# An antibody against a nuclear transport factor 2 family protein

Look first at one arginine. It sits on a strand of our target, a nuclear transport factor 2 family protein from Sphaerisporangium, next to a helix, and both chains of our antibody Fv reach for it.

Here is the target: MDVIERYFQVAQRQDHEGVAACFSEDGVVVDEGRAYRGRPEIQGWREATAGTWTYTVTVLDTEHLGGQEYKAHTLVRGDFPGGEVKLTFRFTLRDGLIARLHIGEQP

And here is the starting antibody: VH: EVQLVESGGGLVQPGGSLRLSCAASGFTFSSYIIHWVRQSPGKGLEWVARILPKNGDTRYADSVKGRFTISADTSKNTAYLQMNSLRAEDTAIYYCSREKLGGKNYFDYWGQGTLVTVSS VL: DIQMTQSPILLSASVGDRVTITCRASQDIDNLLAWYQQRTNGSPRLLIYSANKLQSGVPSRFSGSRSGTDFTLTISSLQPEDIADYYCQQLLEYPFTFGAGTKVEIK

Co-folded model of the target and the binder:
Amino acid sequence: MDVIERYFQVAQRQDHEGVAACFSEDGVVVDEGRAYRGRPEIQGWREATAGTWTYTVTVLDTEHLGGQEYKAHTLVRGDFPGGEVKLTFRFTLRDGLIARLHIGEQP
Amino acid sequence: EVQLVESGGGLVQPGGSLRLSCAASGFTFSSYIIHWVRQSPGKGLEWVARILPKNGDTRYADSVKGRFTISADTSKNTAYLQMNSLRAEDTAIYYCSREKLGGKNYFDYWGQGTLVTVSS
Amino acid sequence: DIQMTQSPILLSASVGDRVTITCRASQDIDNLLAWYQQRTNGSPRLLIYSANKLQSGVPSRFSGSRSGTDFTLTISSLQPEDIADYYCQQLLEYPFTFGAGTKVEIK
Repeated sequence: MDVIERYFQVAQRQDHEGVAACFSEDGVVVDEGRAYRGRPEIQGWREATAGTWTYTVTVLDTEHLGGQEYKAHTLVRGDFPGGEVKLTFRFTLRDGLIARLHIGEQP
Repeated sequence: EVQLVESGGGLVQPGGSLRLSCAASGFTFSSYIIHWVRQSPGKGLEWVARILPKNGDTRYADSVKGRFTISADTSKNTAYLQMNSLRAEDTAIYYCSREKLGGKNYFDYWGQGTLVTVSS
Repeated sequence: DIQMTQSPILLSASVGDRVTITCRASQDIDNLLAWYQQRTNGSPRLLIYSANKLQSGVPSRFSGSRSGTDFTLTISSLQPEDIADYYCQQLLEYPFTFGAGTKVEIK
């Protein structure tokens, strides 16, 4: 799935404008209980996140949940306490772009 | 002390224009998103527009798009709502409010409001 | 647009009563819902954010809860100063929509 793969590629190289461009104009990211709505807010989210910790995201697998919904299980390693965490990225796609992304720890 | 003070409301004829001001004090203006929300007996509370003063990015409700322009002057800690081509359904009390950029999602402070009446 | 259906429109109760106001979102909004109080001739005042978190300075008799897309504001023991209009608002995506309001009065 090209846009999901593109998201991780541009995020890893810290192309914050490129991350925002993966979303529809009305796209939403929900991360840590906070919503970032539309491309300018999403770009700001990436800029702020990259300033806090140094880390890498490894996609372990991707799962099609049905329809336009996909899940990526990831391993995040970095200089934060604990050094690593598994996060689940849940994507809702629309017209080849990301309409919604929810990031959280897997139940 | 956080303050948001709206001004510029008044009586105007349909097709006319008004410019509302939202003067802010007591907080770092560029750390917030500034919203305009209006309240009328017919439609209740309705979000109108917002601006990110940090970079000038704007969003509008469909009902006002093309007629209203939100702007900000960070040197004056003031947001503005230029309202053109006013219609009777724009009659409302106009509030400005703030939302912390990068913080939790809520409007934690609202001004006292300024009344706009559009009537022939 | 996300519709917020608020009920009841009018609530009459006695001092000391437990009162409950509900909002239903037309689609999933996560916990991105706020409750506001507006007294006569006043501006909206934030009571509850993130569906169930009490804003600083708000009495503990106010609480919020979520079940799916149904959200509830509860006043555990109604006081005379709680006479006001109450509104919910979703903050997931633009346009940020409000419930139609609930007028609370003392019998």

Every structure and effect you will meet comes from computational prediction, not from measurement. H: and L: mark the heavy and light chains, numbered sequentially along each, and residues without a prefix are the target's.

Our arginine is R37. At the start, it forms a salt bridge with H:E99, while L:Y94 and L:F96 rest against it. On the helix, E41 pairs with H:R50. We compare each mutant with the parent, meaning the best design so far.

## CDR-H3 and CDR-L3 at the strand

We begin with H:K104N, in CDR-H3, where the lysine only grazes R34. Relative to the parent, this change makes the predicted interaction much stronger. The asparagine hydrogen-bonds to R34, although H:N105 stops packing there. Probably a neutral polar group suits an arginine better than another positive charge does. This mutant becomes the parent.

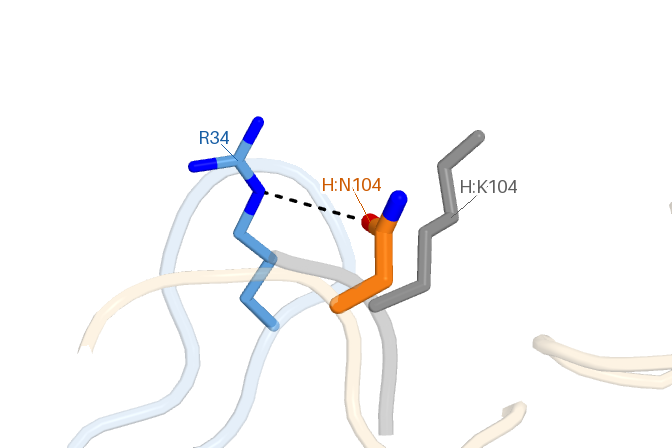
H:K104N beside R34, with the old side chain in gray, the new one in orange and the target in blue. Dashes in these pictures mark polar contacts in a single prediction; a bond that most other predictions lack is treated as absent in the text.

Now take L:L91D, in CDR-L3, where the leucine's backbone hydrogen-bonds to R37. Swap in aspartate and we get a far weaker predicted binder. The bond survives and the heavy chain even gains contacts, so the contacts don't explain the loss. Partly burying a charge may be costly.

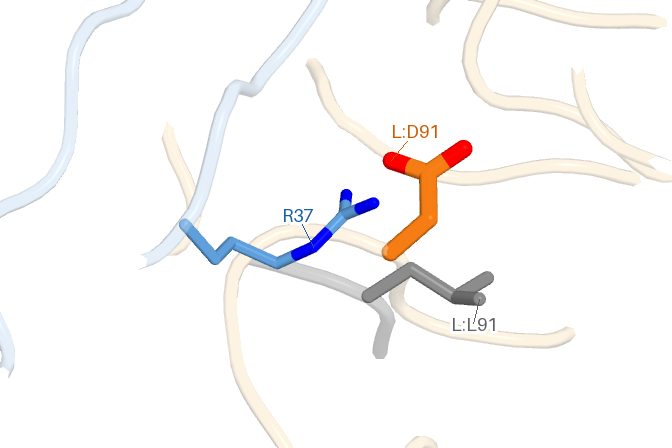
L:L91D next to R37.

H:N105M replaces a CDR-H3 asparagine that touches A35 and hydrogen-bonds to its backbone. After this change, the antibody is expected to hold on far more loosely. Methionine finds no stable contact, and new packing by H:L52 and H:L101 does not compensate. The spot seems to suit a short polar side chain.

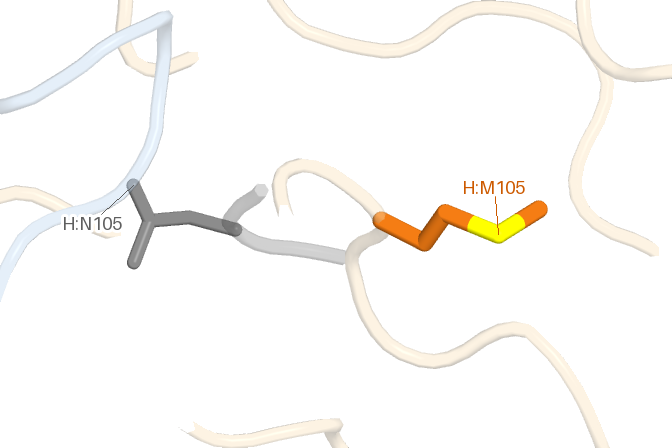
H:N105M, with the old binder laid onto the new pose and no target residue near enough to draw.

## CDR-H2 and the light-chain loops

Next come H:N55F and L:D30N together. H:N55, in CDR-H2, just brushes P40, and L:D30, in CDR-L1, hydrogen-bonds to H102. The pair greatly improves predicted binding. Phenylalanine lies against P40 and Q43, H:L52 packs on P40 and E41, and H:K54 forms a salt bridge with E47. Meanwhile L:N30 only skims the target, the H:E99 salt bridge goes, and H:N105 and L:L32 stop packing on A35. Covering the helix plausibly outweighs those losses, but we cannot separate the two changes. Both go forward.

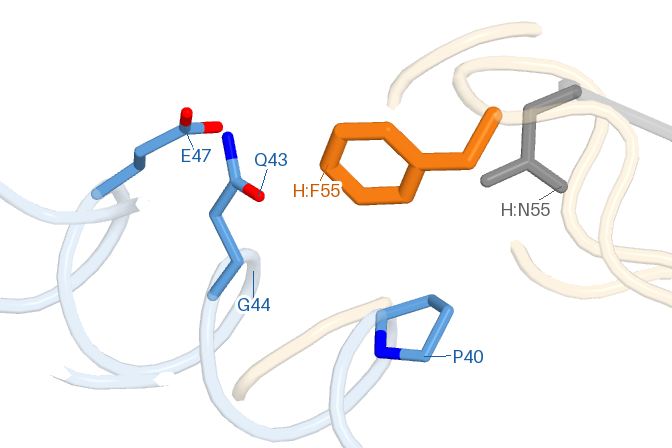
H:N55F near P40, Q43, G44 and E47.

Consider H:N105Y with L:L92W. H:N105 bonds to the A35 backbone, and L:L92, in CDR-L3, uses its own backbone to bond to R37. Together they make the modelled interaction far weaker. No reliable pose emerges, so we have no new contacts to read. Either large ring could be crowding the strand.

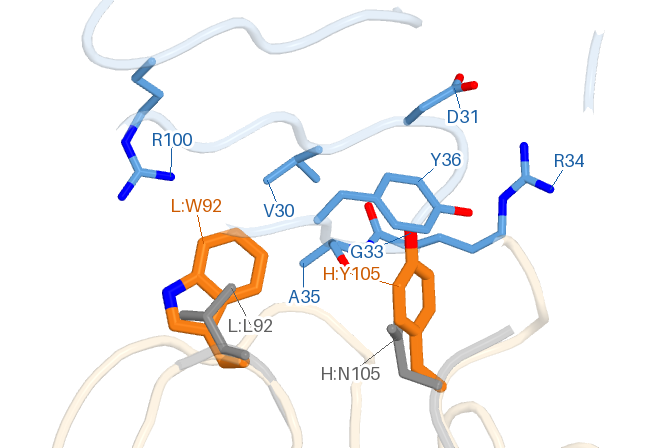
H:N105Y and L:L92W laid onto the parent's pose, near V30, R34, A35, Y36 and R100.

Now pair L:L92W with L:L32I, whose leucine in CDR-L1 rests on G33 and R34. Swap these in and the antibody ends up a stronger predicted binder. Isoleucine extends its reach to A35, and tryptophan covers V30, A35 and R100 while keeping the backbone bond. L:E93 now packs on R37, L:F96 leaves it, and L:Y94 loses its packing on E41. The likely benefit is better burial of the strand's nonpolar surface, and the previous loss now looks like the tyrosine's doing. This pair joins the parent.

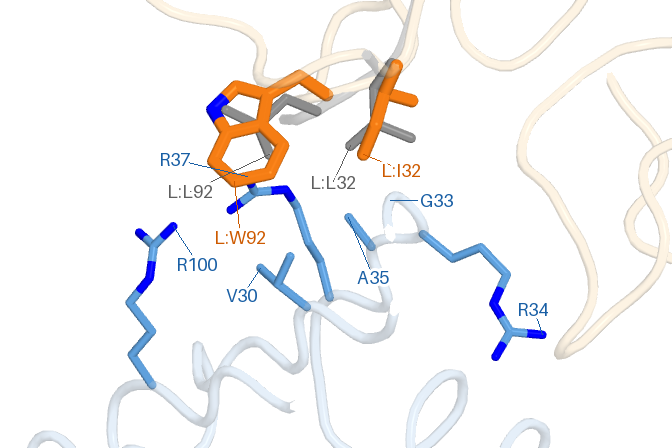
L:L32I and L:L92W against V30, G33, R34, A35, R37 and R100.

## Around Y36 and the helix

H:G102L adds a side chain to a CDR-H3 glycine whose backbone hydrogen-bonds to Y36. After this change, the predicted hold is far looser. The antibody has no dependable pose. Perhaps there is no room for a side chain, or the loop needs a backbone shape that glycine adopts easily.

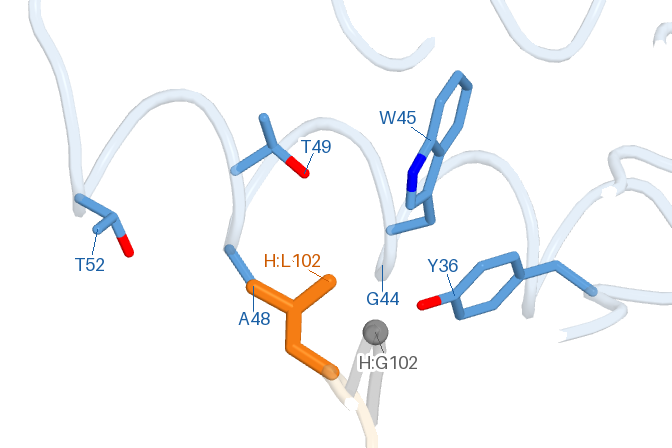
H:G102L among Y36, G44, W45 and A48.

H:F55Y puts a hydroxyl on the ring that covers P40 and Q43. It has essentially no effect on predicted binding. Tyrosine keeps that packing, reaches G44, and hydrogen-bonds to E47 and the G44 backbone. Those bonds may merely replace bonds to water. We keep phenylalanine.

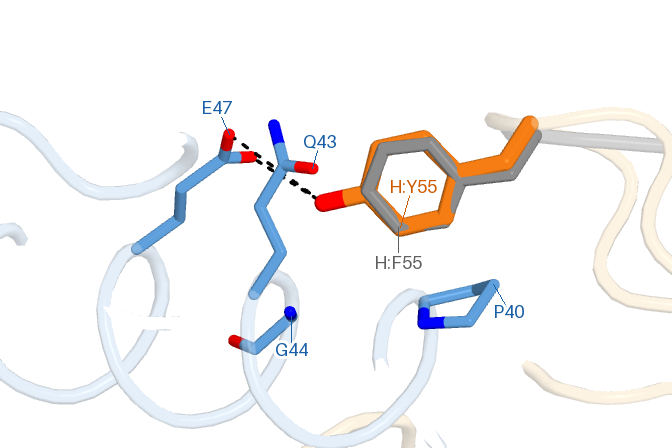
H:F55Y alongside P40, Q43, G44 and E47.

Then we have H:D57S with H:G102E. The aspartate, in CDR-H2, lies against P40, and the glycine bonds to Y36. Relative to the parent, the computed interaction is much weaker. The pose is too uncertain to interpret. Losing the glycine again is a plausible cause, but serine may contribute.

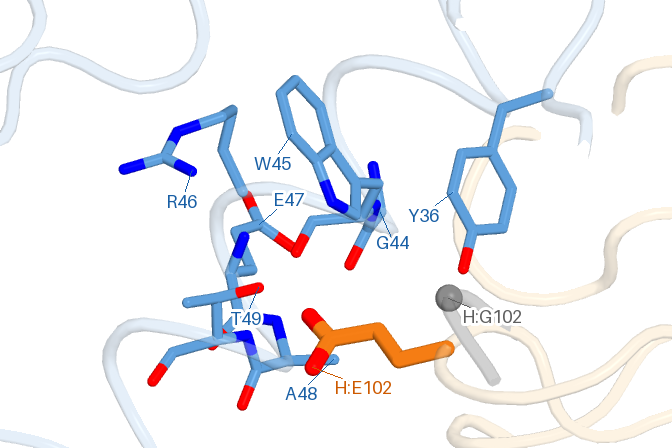
H:G102E laid onto the parent's pose, near Y36, G44, W45 and E47.

H:F55W enlarges the ring over P40 and Q43. With tryptophan, we get a weaker predicted binder. It touches G44 and E47 as well, so more contact is not automatically better. The double ring may fit this surface less comfortably.

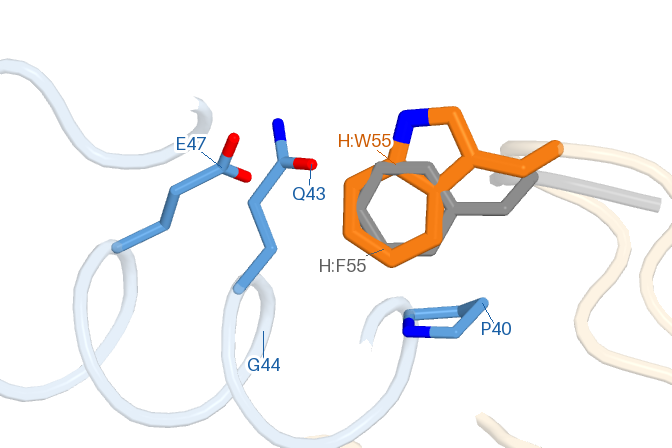
H:F55W over P40, Q43, G44 and E47.

H:F55I comes with H:L101V, which shortens a CDR-H3 leucine resting on G44. After both, the antibody is predicted to grip far more loosely. Isoleucine keeps P40 but loses Q43, valine still meets G44, and L:Y94 regains packing on E41. Smaller, branched side chains may cover the helix less well, though we cannot apportion the loss.

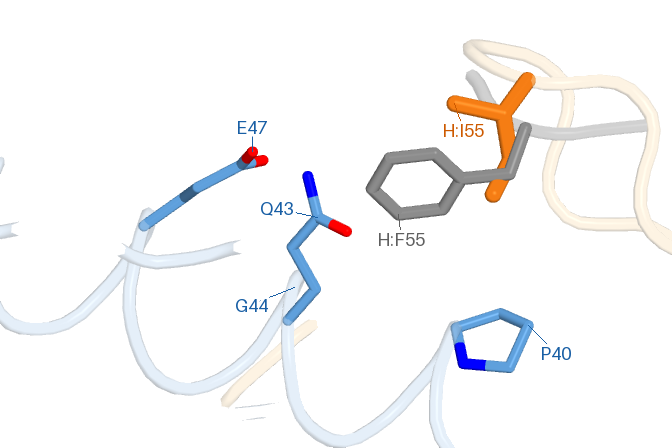
H:F55I facing P40, Q43, G44 and E47.

Now take H:G103D with L:Y94L. This glycine also bonds to Y36 through its backbone, while the tyrosine packs on R37 and hydrogen-bonds to E41. The pair sharply weakens predicted binding. No trustworthy pose is found. Leucine cannot make the hydroxyl's bond, and aspartate may disturb the loop, so either could be responsible.

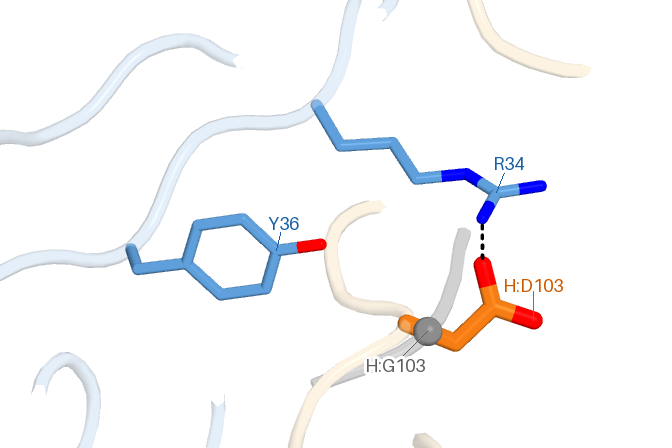
H:G103D near R34 and Y36.

Here is H:D57S alone, at the aspartate touching P40. It makes the predicted interaction far weaker. Serine still touches P40, so the contacts offer no explanation. Perhaps the carboxylate helps position nearby H:R50 or H:R59. Notice that this change could account for the earlier loss with H:G102E.

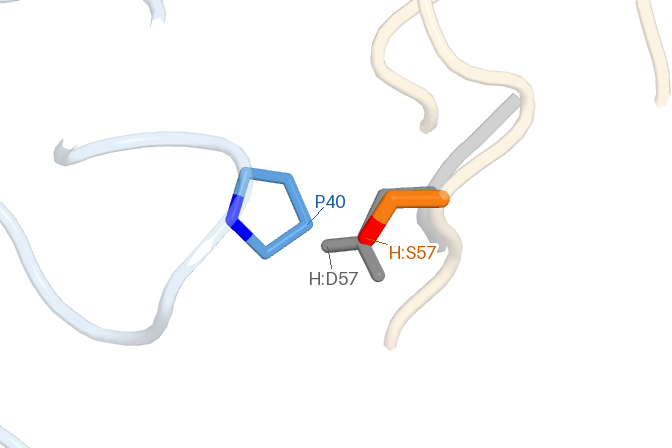
H:D57S beside P40.

## The heavy-chain loops across the site

H:N105K returns us to the asparagine that bonds to the A35 backbone. Swap in lysine and the antibody is expected to be a much weaker binder. Lysine keeps a bond to A35, packs on R34 and adds a backbone bond to G33. But the pose shifts, pulling H:N104 off R34 and L:Y94 off R37. Apparently the bond is not enough, and the side chain must also be compact.

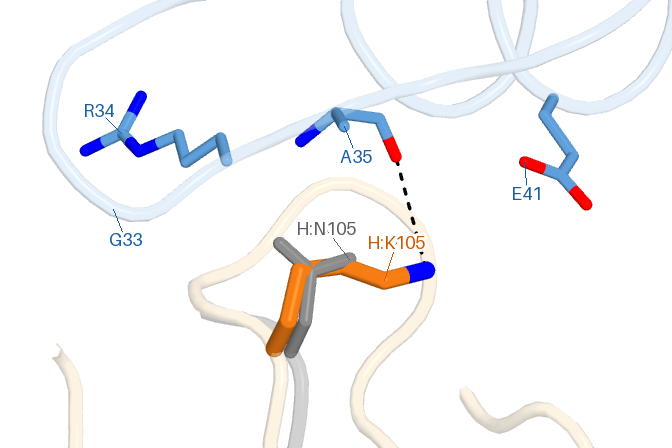
H:N105K with G33, R34, A35 and E41.

H:G103N is paired with L:S50G. The glycine bonds to Y36, and the serine, in CDR-L2, hardly reaches G33. After these changes, the modelled hold is looser. Asparagine only brushes Y36, L:G50 has no consistent contact, and H:N104 leaves R34. The lost backbone bond is a likely cause, though it is not isolated.

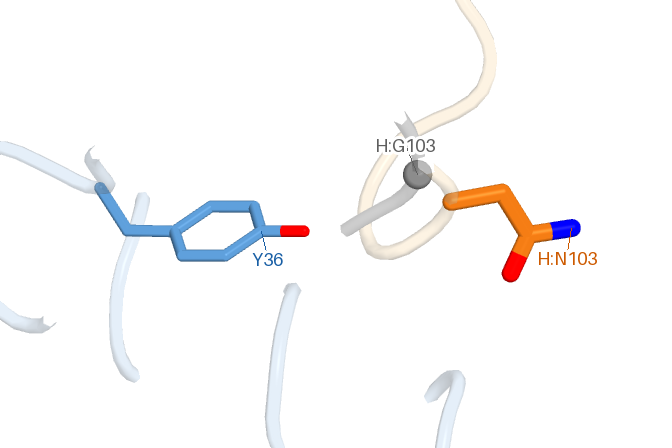
H:G103N next to Y36.

H:F55R and H:N105L replace the ring on P40 and Q43 and the amide bonded to A35. Together they greatly weaken predicted binding. The pose cannot be trusted. Leucine has no polar group to offer A35, and arginine may cover the proline poorly.

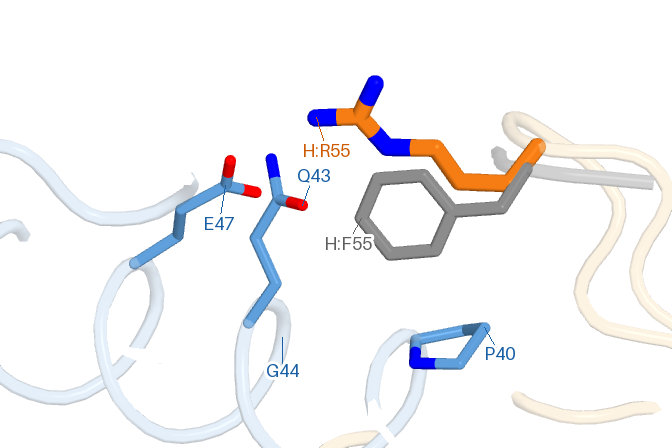
H:F55R laid onto the parent's pose, near P40, Q43, G44 and E47.

H:L101A with H:G102T alters the leucine on G44 and the glycine bonded to Y36. Relative to the parent, the expected interaction is far weaker. Again there is no credible pose. Trimming the leucine may leave a gap, while threonine may crowd the loop.

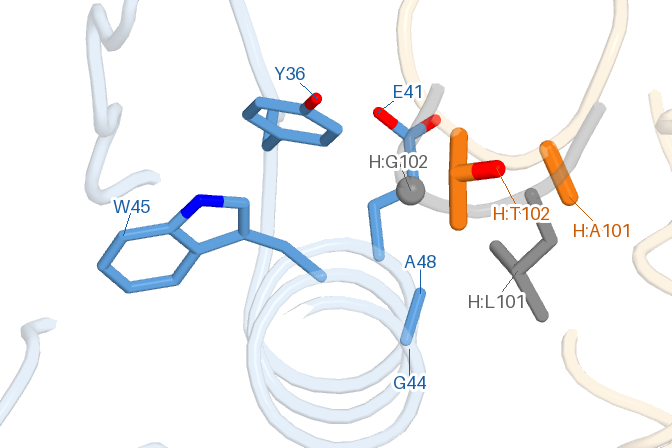
H:G102T and H:L101A near Y36, E41, G44, W45 and A48.

## What this target wants

The best design carries H:K104N, H:N55F, L:D30N, L:L32I and L:L92W. It has a confidently modelled interface and is predicted to bind far better than the starting antibody.

Here is its sequence: VH: EVQLVESGGGLVQPGGSLRLSCAASGFTFSSYIIHWVRQSPGKGLEWVARILPKFGDTRYADSVKGRFTISADTSKNTAYLQMNSLRAEDTAIYYCSREKLGGNNYFDYWGQGTLVTVSS VL: DIQMTQSPILLSASVGDRVTITCRASQDINNILAWYQQRTNGSPRLLIYSANKLQSGVPSRFSGSRSGTDFTLTISSLQPEDIADYYCQQLWEYPFTFGAGTKVEIK

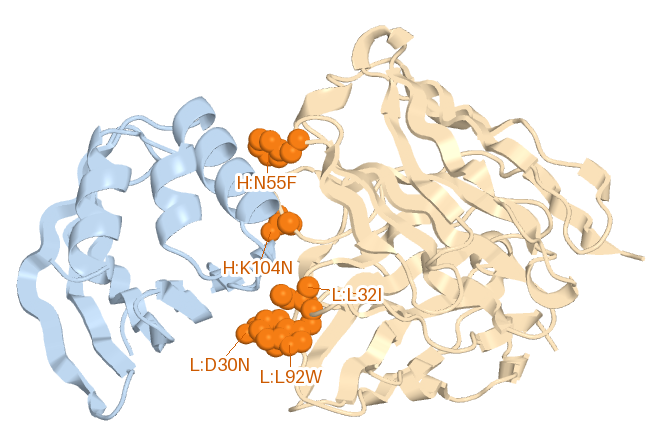
The final complex, with the target in pale blue, the antibody in pale orange and the changed side chains as orange spheres.

Along the strand, the predictions favor small residues in CDR-H3: asparagine at H:104 beside R34, asparagine at H:105 for the A35 backbone, and glycines at H:102 and H:103 against Y36. The evidence for H:G103 comes only from paired changes. From the light chain, they favor the nonpolar pair L:I32 and L:W92 over A35 and its neighbors, with L:Y94 kept between R37 and E41.

On the helix, they favor a single aromatic ring at H:55, phenylalanine or tyrosine, and aspartate at H:57. The best design also keeps H:L101 on G44 and salt bridges from H:R50 to E41 and H:K54 to E47.

They argue against lysine at H:104, larger side chains at H:105, replacing the two glycines, tryptophan at H:55, serine at H:57 and aspartate at L:91. On this surface, they favor a close fit over simply adding contacts.